The target is a halobacterial output domain-containing protein from Haloarculaceae, possibly a single domain of it. The site combines helices, loops and a short strand, and the binder is a nanobody (VHH).

Target sequence: MGETSGGLSEQIVYRVATATNSDVTELPPLHDSIDPNALETTVEGMSGGAISFRYAGHEVTVAQDGTISLEEQPTSSFTAELAP

Starting nanobody: QVQLQESGGGLVQAGGSLRLSCAASGRSIRDLITGWYRQAPGKEREFVATIAYKDITIYADSVKGRFTISRDNAKNTVYLQMNSLKPEDTAVYYCAARERSGSTGLIFLENADYWGQGTQVTVSS

Modelled complex:
């Protein structure tokens, strides 16, 4: 876990880079998927539960205790929100 | 004014599935953080799920992996797909929404501004 306010963000990017055998510089910026500060504030403010969002072809799940899980995600659910 | 109308509640056997709908009017659900709460008799209302911009979702631990929140912006409707239902899921389910607090604000549904009337879900064993 990183030592700055973006520590959770860095962990997420690192986990996805590892899962895809990619360099972190090859991944899209996390802020295109979720505001890193909003993510951290939400995790700190919720009284249990987990937050999920799509990033770099994965569903990223962050539990209230900071545990990060990754699952590969079919693109169909993501594209329904972005249809022009 | 935002109005929320739930539908899809009913009686279902344990292990079964049910899909709730929340039709919104007065404002686009793109501009809201929307979700579901539930309240069983004699209990406090509890959070179930939230959906925010870009399909960011939050689930309570008790429903994670069994319930899926989604939305259809063209129909201005939010859905709660409930699978593997258990008797403890029995409750009145309420659709709730609030204004987004800017592009970088909190994304969970605390202190919702708008509420539906509720729909009963009963899970028999």
């Amino acid at each position: 876990m990183g030592e700055t306010s973006g520590g959770l963000s860095e962990q997420i990017v690192y986990r996805v880079a590892t899962a895809t055998n990619s360099d972190v510089t090859e991944l899209p910026p996390l802020h295109d998927s979720i505001d890193p500060n909003a993510l951290e504030t939400t995790v700190e403010g919720m009284s249990g539960g987990a937050i999920s969002f799509r990033y770099a072809g994965h569903e990223v799940t962050v539990a209230q205790d900071g545990t990060i899980s990754l699952e590969e995600q079919p693109t169909s659910s993501f594209t329904a929100e972005l249809a022009p | 004014q935002v109005q929320l109308q739930e539908s899809g509640g009913g009686l279902v056997q344990a292990g079964g599935s049910l899909r709730l709908s929340c039709a919104a009017s007065g404002r686009s659900i793109r501009d809201l953080i929307t979700g579901w709460y539930r309240q069983a008799p004699g209990k406090e209302r509890e959070f179930v799920a939230t959906i925010a911009y870009k399909d960011i979702t939050i689930y309570a631990d008790s429903v994670k992996g069994r319930f899926t929140i989604s939305r259809d912006n063209a129909k201005n409707t939010v859905y709660l797909q409930m699978n593997s239902l258990k008797p403890e899921d029995t409750a009145v389910y309420y659709c709730a929404a609030r204004e987004r607090s800017g592009s970088t604000g909190l994304i969970f549904l605390e202190n919702a501004d708008y509420w539906g009337q509720g729909t009963q879900v009963t899970v028999s064993s």

Numbering runs sequentially along each chain and follows no antibody scheme. Structures and outcomes alike come from a model's predictions of the interface, not from measurement. Each step is compared with the parent sequence, the best design up to that point.

The first step, Ile107Trp in CDR3, performs on a par with the starting design and is not kept. Isoleucine rests against target Ile34 and Ile51, whereas tryptophan lies on target Ala38, and binder Ile56 also loses its contact with target Ile51. The new packing may simply offset the old.

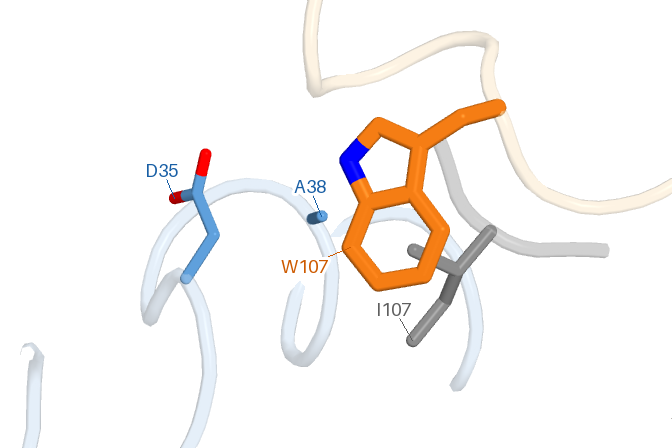
Ile107Trp near target Asp35 and Ala38, with the old side chain in gray, the new one in orange and target residues in blue. Only one of the repeated predictions is pictured each time, with dashes for its possible hydrogen bonds; only those that persist from model to model count as bonds in the text.

Thr104Ser, also in CDR3, outperforms the parent sequence in silico and is carried forward. Threonine grazes target Asp35 and Ala38, while serine, a methyl group smaller, grazes only the latter. Such faint contacts do not explain the gain, though the loop may settle differently, since binder Ile107 now lies against target Thr42 and Met46.

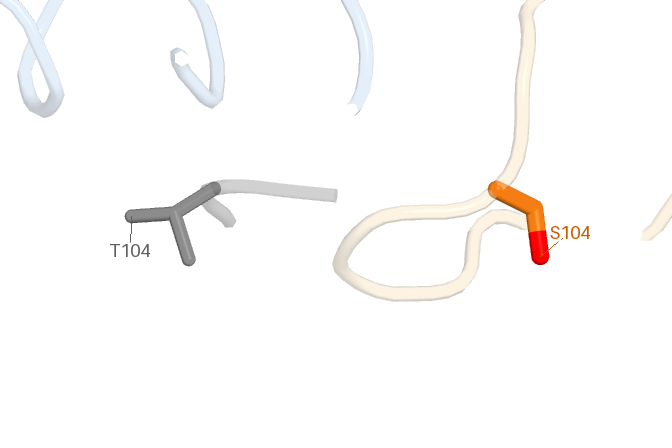
Thr104Ser, with no target residue near enough to be drawn.

With Gly105Tyr in CDR3, the design underperforms, so glycine stays. Glycine lightly brushes target Ala38, Thr41 and Thr42, and tyrosine packs against Ala38 alone. Binder Ile56 meanwhile parts from target Ile51, which may cost more than the ring adds in this setting.

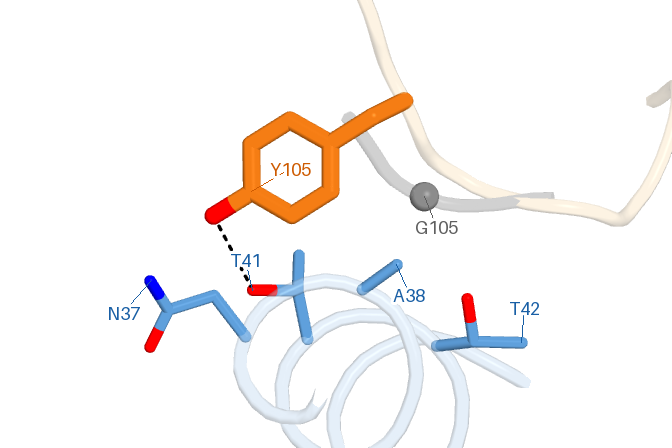
Gly105Tyr beside target Asn37, Ala38, Thr41 and Thr42.

Ile58Leu in CDR2 underperforms by a wide margin and is dropped. Both side chains meet target Ile51, so the contacts offer no explanation. Isoleucine branches closer to the backbone than leucine does, which suggests that shape matters here as well as hydrophobicity.

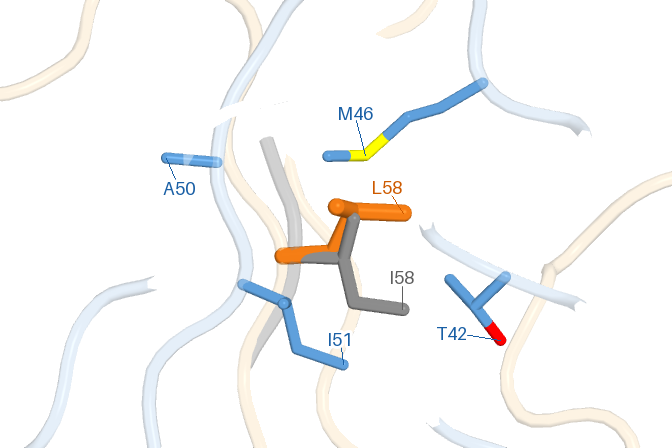
Ile58Leu among target Thr42, Met46, Ala50 and Ile51.

The next step, Ile56Tyr in CDR2, falls far below the parent sequence. Isoleucine sits in a hydrophobic cluster of target Ile34, Ile51 and Phe53, but with tyrosine the nanobody cannot be placed reliably. A larger ring with a polar tip probably fits this patch poorly, and isoleucine is retained.

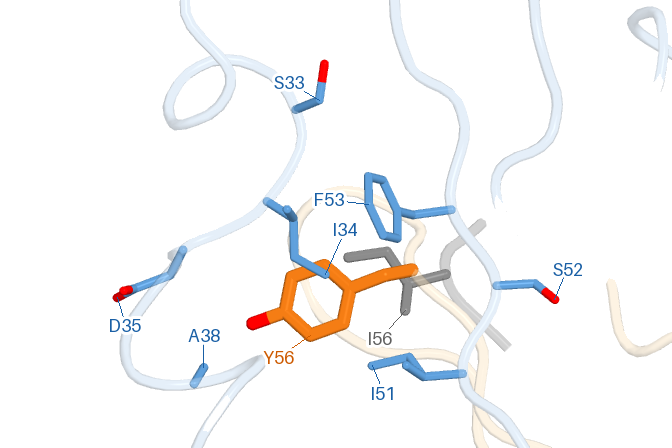
Ile56Tyr with surrounding target residues, including Ile34, Ile51 and Phe53.

Ser103Leu/Ile107Gly, a pair in CDR3, strongly underperforms and is discarded. In the parent sequence, the serine contacts target Asn37 and the isoleucine covers target Thr42 and Met46. The variant has no dependable binding mode. Glycine removes a hydrophobic side chain and leucine adds bulk beside a polar residue, so either could be responsible.

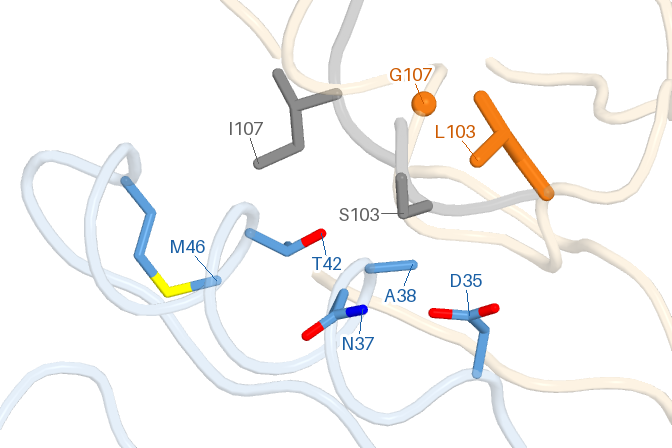
Ser103Leu/Ile107Gly laid onto the earlier pose, near target Asn37, Thr42 and Met46.

Back in CDR2, Ile58Trp underperforms heavily and is set aside. Isoleucine's packing against target Ile51 gives way to an uncertain placement of the whole nanobody. The indole is plausibly too large for the space.

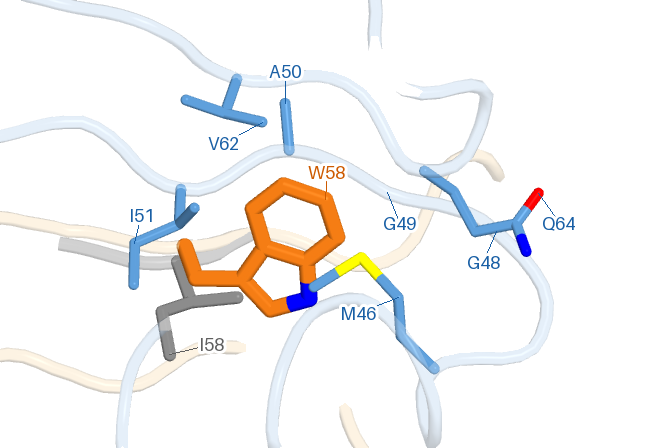
Ile58Trp laid onto the earlier pose, near target Met46, Ala50 and Ile51.

Gly102Tyr in CDR3 comes out level with the parent sequence, which stays unchanged. Glycine skims target Asp35 and Ala38, and tyrosine finds no lasting partner. An aromatic ring seems to add little when it has no surface to lie on.

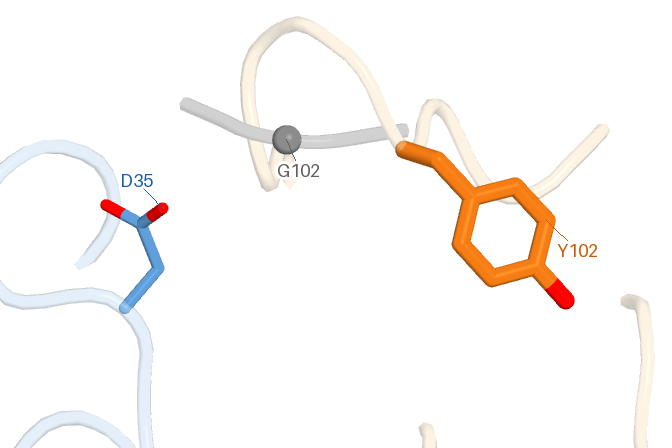
Gly102Tyr near target Asp35.

Tyr59Arg/Gly105Tyr, spanning CDR2 and CDR3, outperforms in silico and becomes the parent sequence. Binder position 59 keeps its backbone hydrogen bond with target Ala50. The new tyrosine only brushes target Ala38, where glycine also reached Thr41 and Thr42, and binder Ile56 loses target Ile51. Because Gly105Tyr alone underperformed on the same background, arginine appears to help when that tyrosine is present, although the contacts do not show how.

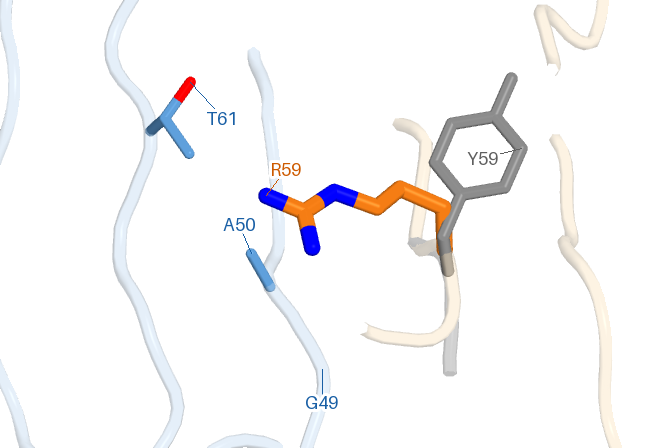
Tyr59Arg beside target Gly49, Ala50 and Thr61.

With Phe108Lys in CDR3, the design outperforms the parent sequence and replaces it. Phenylalanine has no stable contact, and lysine only just reaches target Gly45, but the nanobody shifts on the site. Binder Ile56 regains target Ile51, binder Ile58 adds target Thr42, and binder Ser104 meets target Thr41, while framework Asp61 stops packing against target Gly49. The benefit is probably indirect, with a flexible, water-friendly side chain letting other residues seat better.

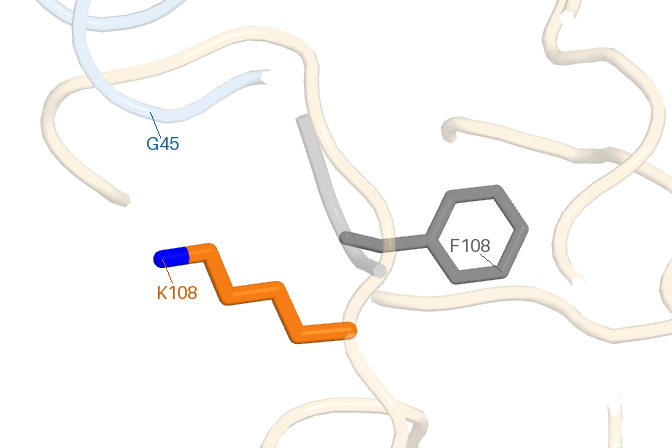
Phe108Lys beside target Gly45, with the old binder laid onto the new pose.

Arg59Tyr/Tyr105Gly, which restores two starting residues, underperforms severely and is not kept. In the parent sequence, binder Tyr105 now nestles against target Ile34, Ala38, Thr42 and Ile51. Its hydroxyl bonds to the backbone of target Asp35, and its own backbone to target Thr42, while binder Arg59 pairs with target Ala50. The variant yields no trustworthy complex. Losing the ring is a likely cause, but this step does not separate the two substitutions.

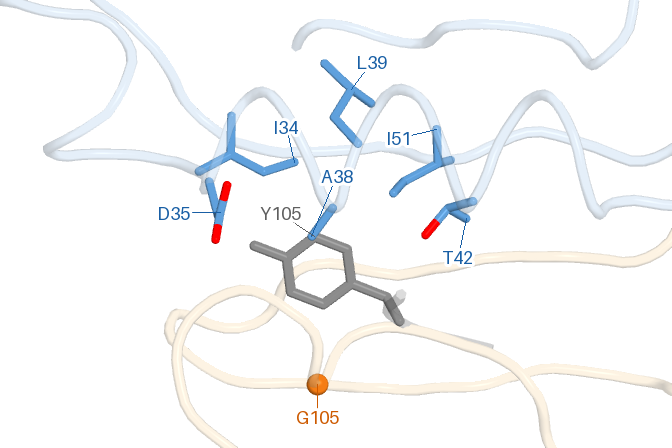
Tyr105Gly laid onto the earlier pose, among target Ile34, Asp35, Ala38, Thr42 and Ile51.

The CDR2 pair Thr57Ile/Ile58Met underperforms, leaving the parent sequence in place. Binder position 57 retains its backbone hydrogen bond with target Ser52, and methionine touches target Thr42 and Ile51 just as isoleucine does. The unchanged contacts leave the decline unexplained, and neither substitution can be singled out.

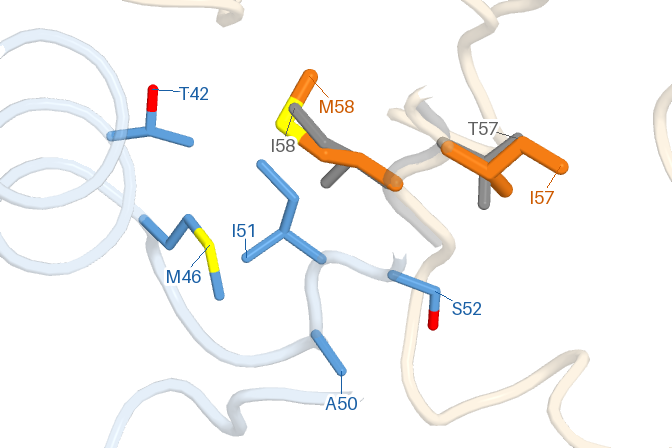
Thr57Ile/Ile58Met alongside target Thr42, Ile51 and Ser52.

Tyr105Trp underperforms in silico, so tyrosine remains. Tryptophan preserves the packing partners and the backbone bond to target Thr42, and even reaches target Leu39, but it lacks the hydrogen bond to target Asp35. Binder Ser104 also leaves target Thr41, while binder Asp61 again packs against target Gly49. The extra hydrophobic surface apparently fails to repay these losses.

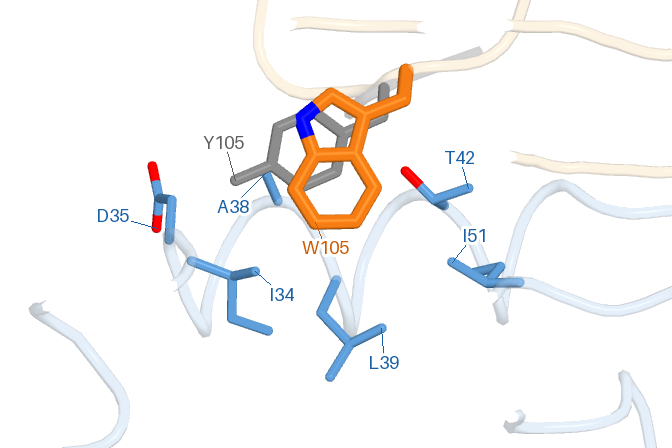
Tyr105Trp among target Ile34, Asp35, Ala38, Leu39, Thr42 and Ile51.

Ser104Thr makes no appreciable difference, and serine is kept. Packing against target Thr41 and Thr42 is exchanged for a hydrogen bond to the latter, perhaps an even trade. Serine's earlier advantage thus seems to depend on the surrounding sequence.

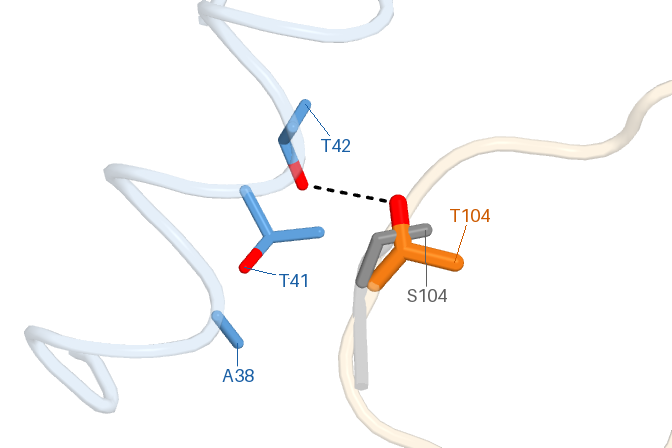
Ser104Thr beside target Ala38, Thr41 and Thr42.

Tried on the current parent sequence, Ile58Trp underperforms by a large margin and is rejected. Tryptophan lies against target Met46 and Ala50 instead of Thr42 and Ile51. Binder Asp61 gains packing with target Gly49, but binder Leu106 loses target Met46. The ring seems to abandon isoleucine's niche and compete with CDR3 for the methionine.

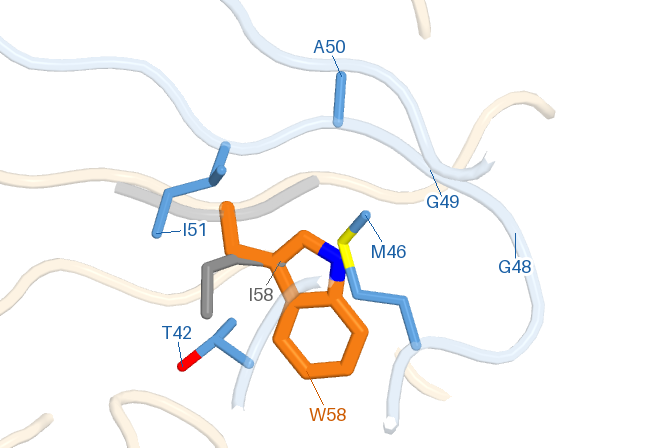
Ile58Trp among target Thr42, Met46, Ala50 and Ile51.

Ile58Phe/Arg59Trp falls far short of the parent sequence and is not adopted. Phenylalanine trades target Thr42 and Ile51 for Met46, Gly49 and Ala50, and binder Leu106 again loses target Met46. Tryptophan keeps the backbone bond to target Ala50 and adds packing against target Ala50, Ser52 and Thr61. The resemblance to Ile58Trp casts suspicion on phenylalanine, though either substitution may contribute.

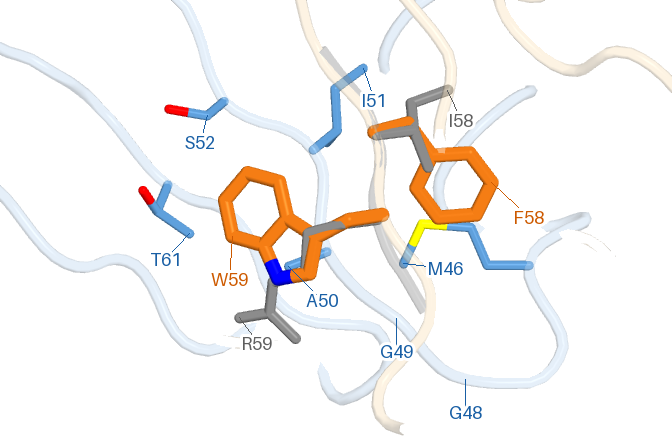
Ile58Phe/Arg59Trp near target Met46, Gly49, Ala50, Ser52 and Thr61.

The best design overall carries Tyr59Arg/Thr104Ser/Gly105Tyr/Phe108Lys. It far outperforms the starting nanobody in silico, and its interface is predicted with confidence.

Final nanobody: QVQLQESGGGLVQAGGSLRLSCAASGRSIRDLITGWYRQAPGKEREFVATIAYKDITIRADSVKGRFTISRDNAKNTVYLQMNSLKPEDTAVYYCAARERSGSSYLIKLENADYWGQGTQVTVSS

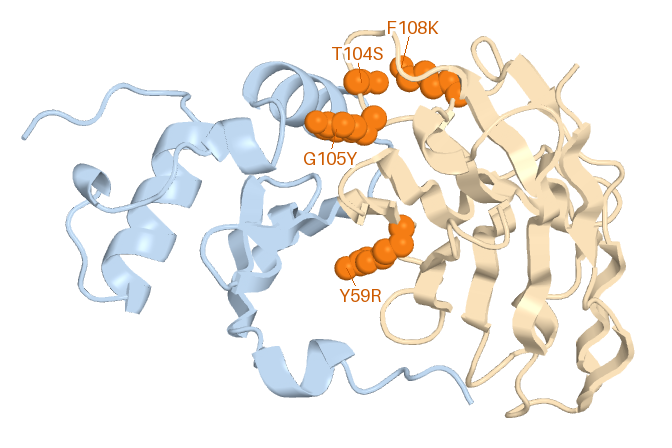
The whole final complex, with the target in pale blue, the binder in pale orange and side chains that differ from the start as orange spheres.

The predictions favor a binder that pairs with the target's strand and fills the hydrophobic surface beside it. In CDR2, positions 57 and 59 form backbone hydrogen bonds with target Ser52 and Ala50, flanked by binder Lys54 and framework Asp61, which bond to the backbone of target Asp32 and Gly49. Isoleucine is preferred at binder positions 56 and 58, covering target Ile34, Thr42 and Ile51.

In CDR3, the predictions favor tyrosine at 105, with its ring between the target's helix and strand and its hydroxyl at the backbone of target Asp35. This arrangement appears once binder Arg59 and Lys108 are both present. A small hydroxyl-bearing residue suits binder position 104, and binder Leu106 covers target Thr42, Gly45 and Met46. The changes to avoid are aromatic rings at binder positions 56 and 58, even the conservative leucine at 58, and added bulk that gains packing at the expense of established contacts.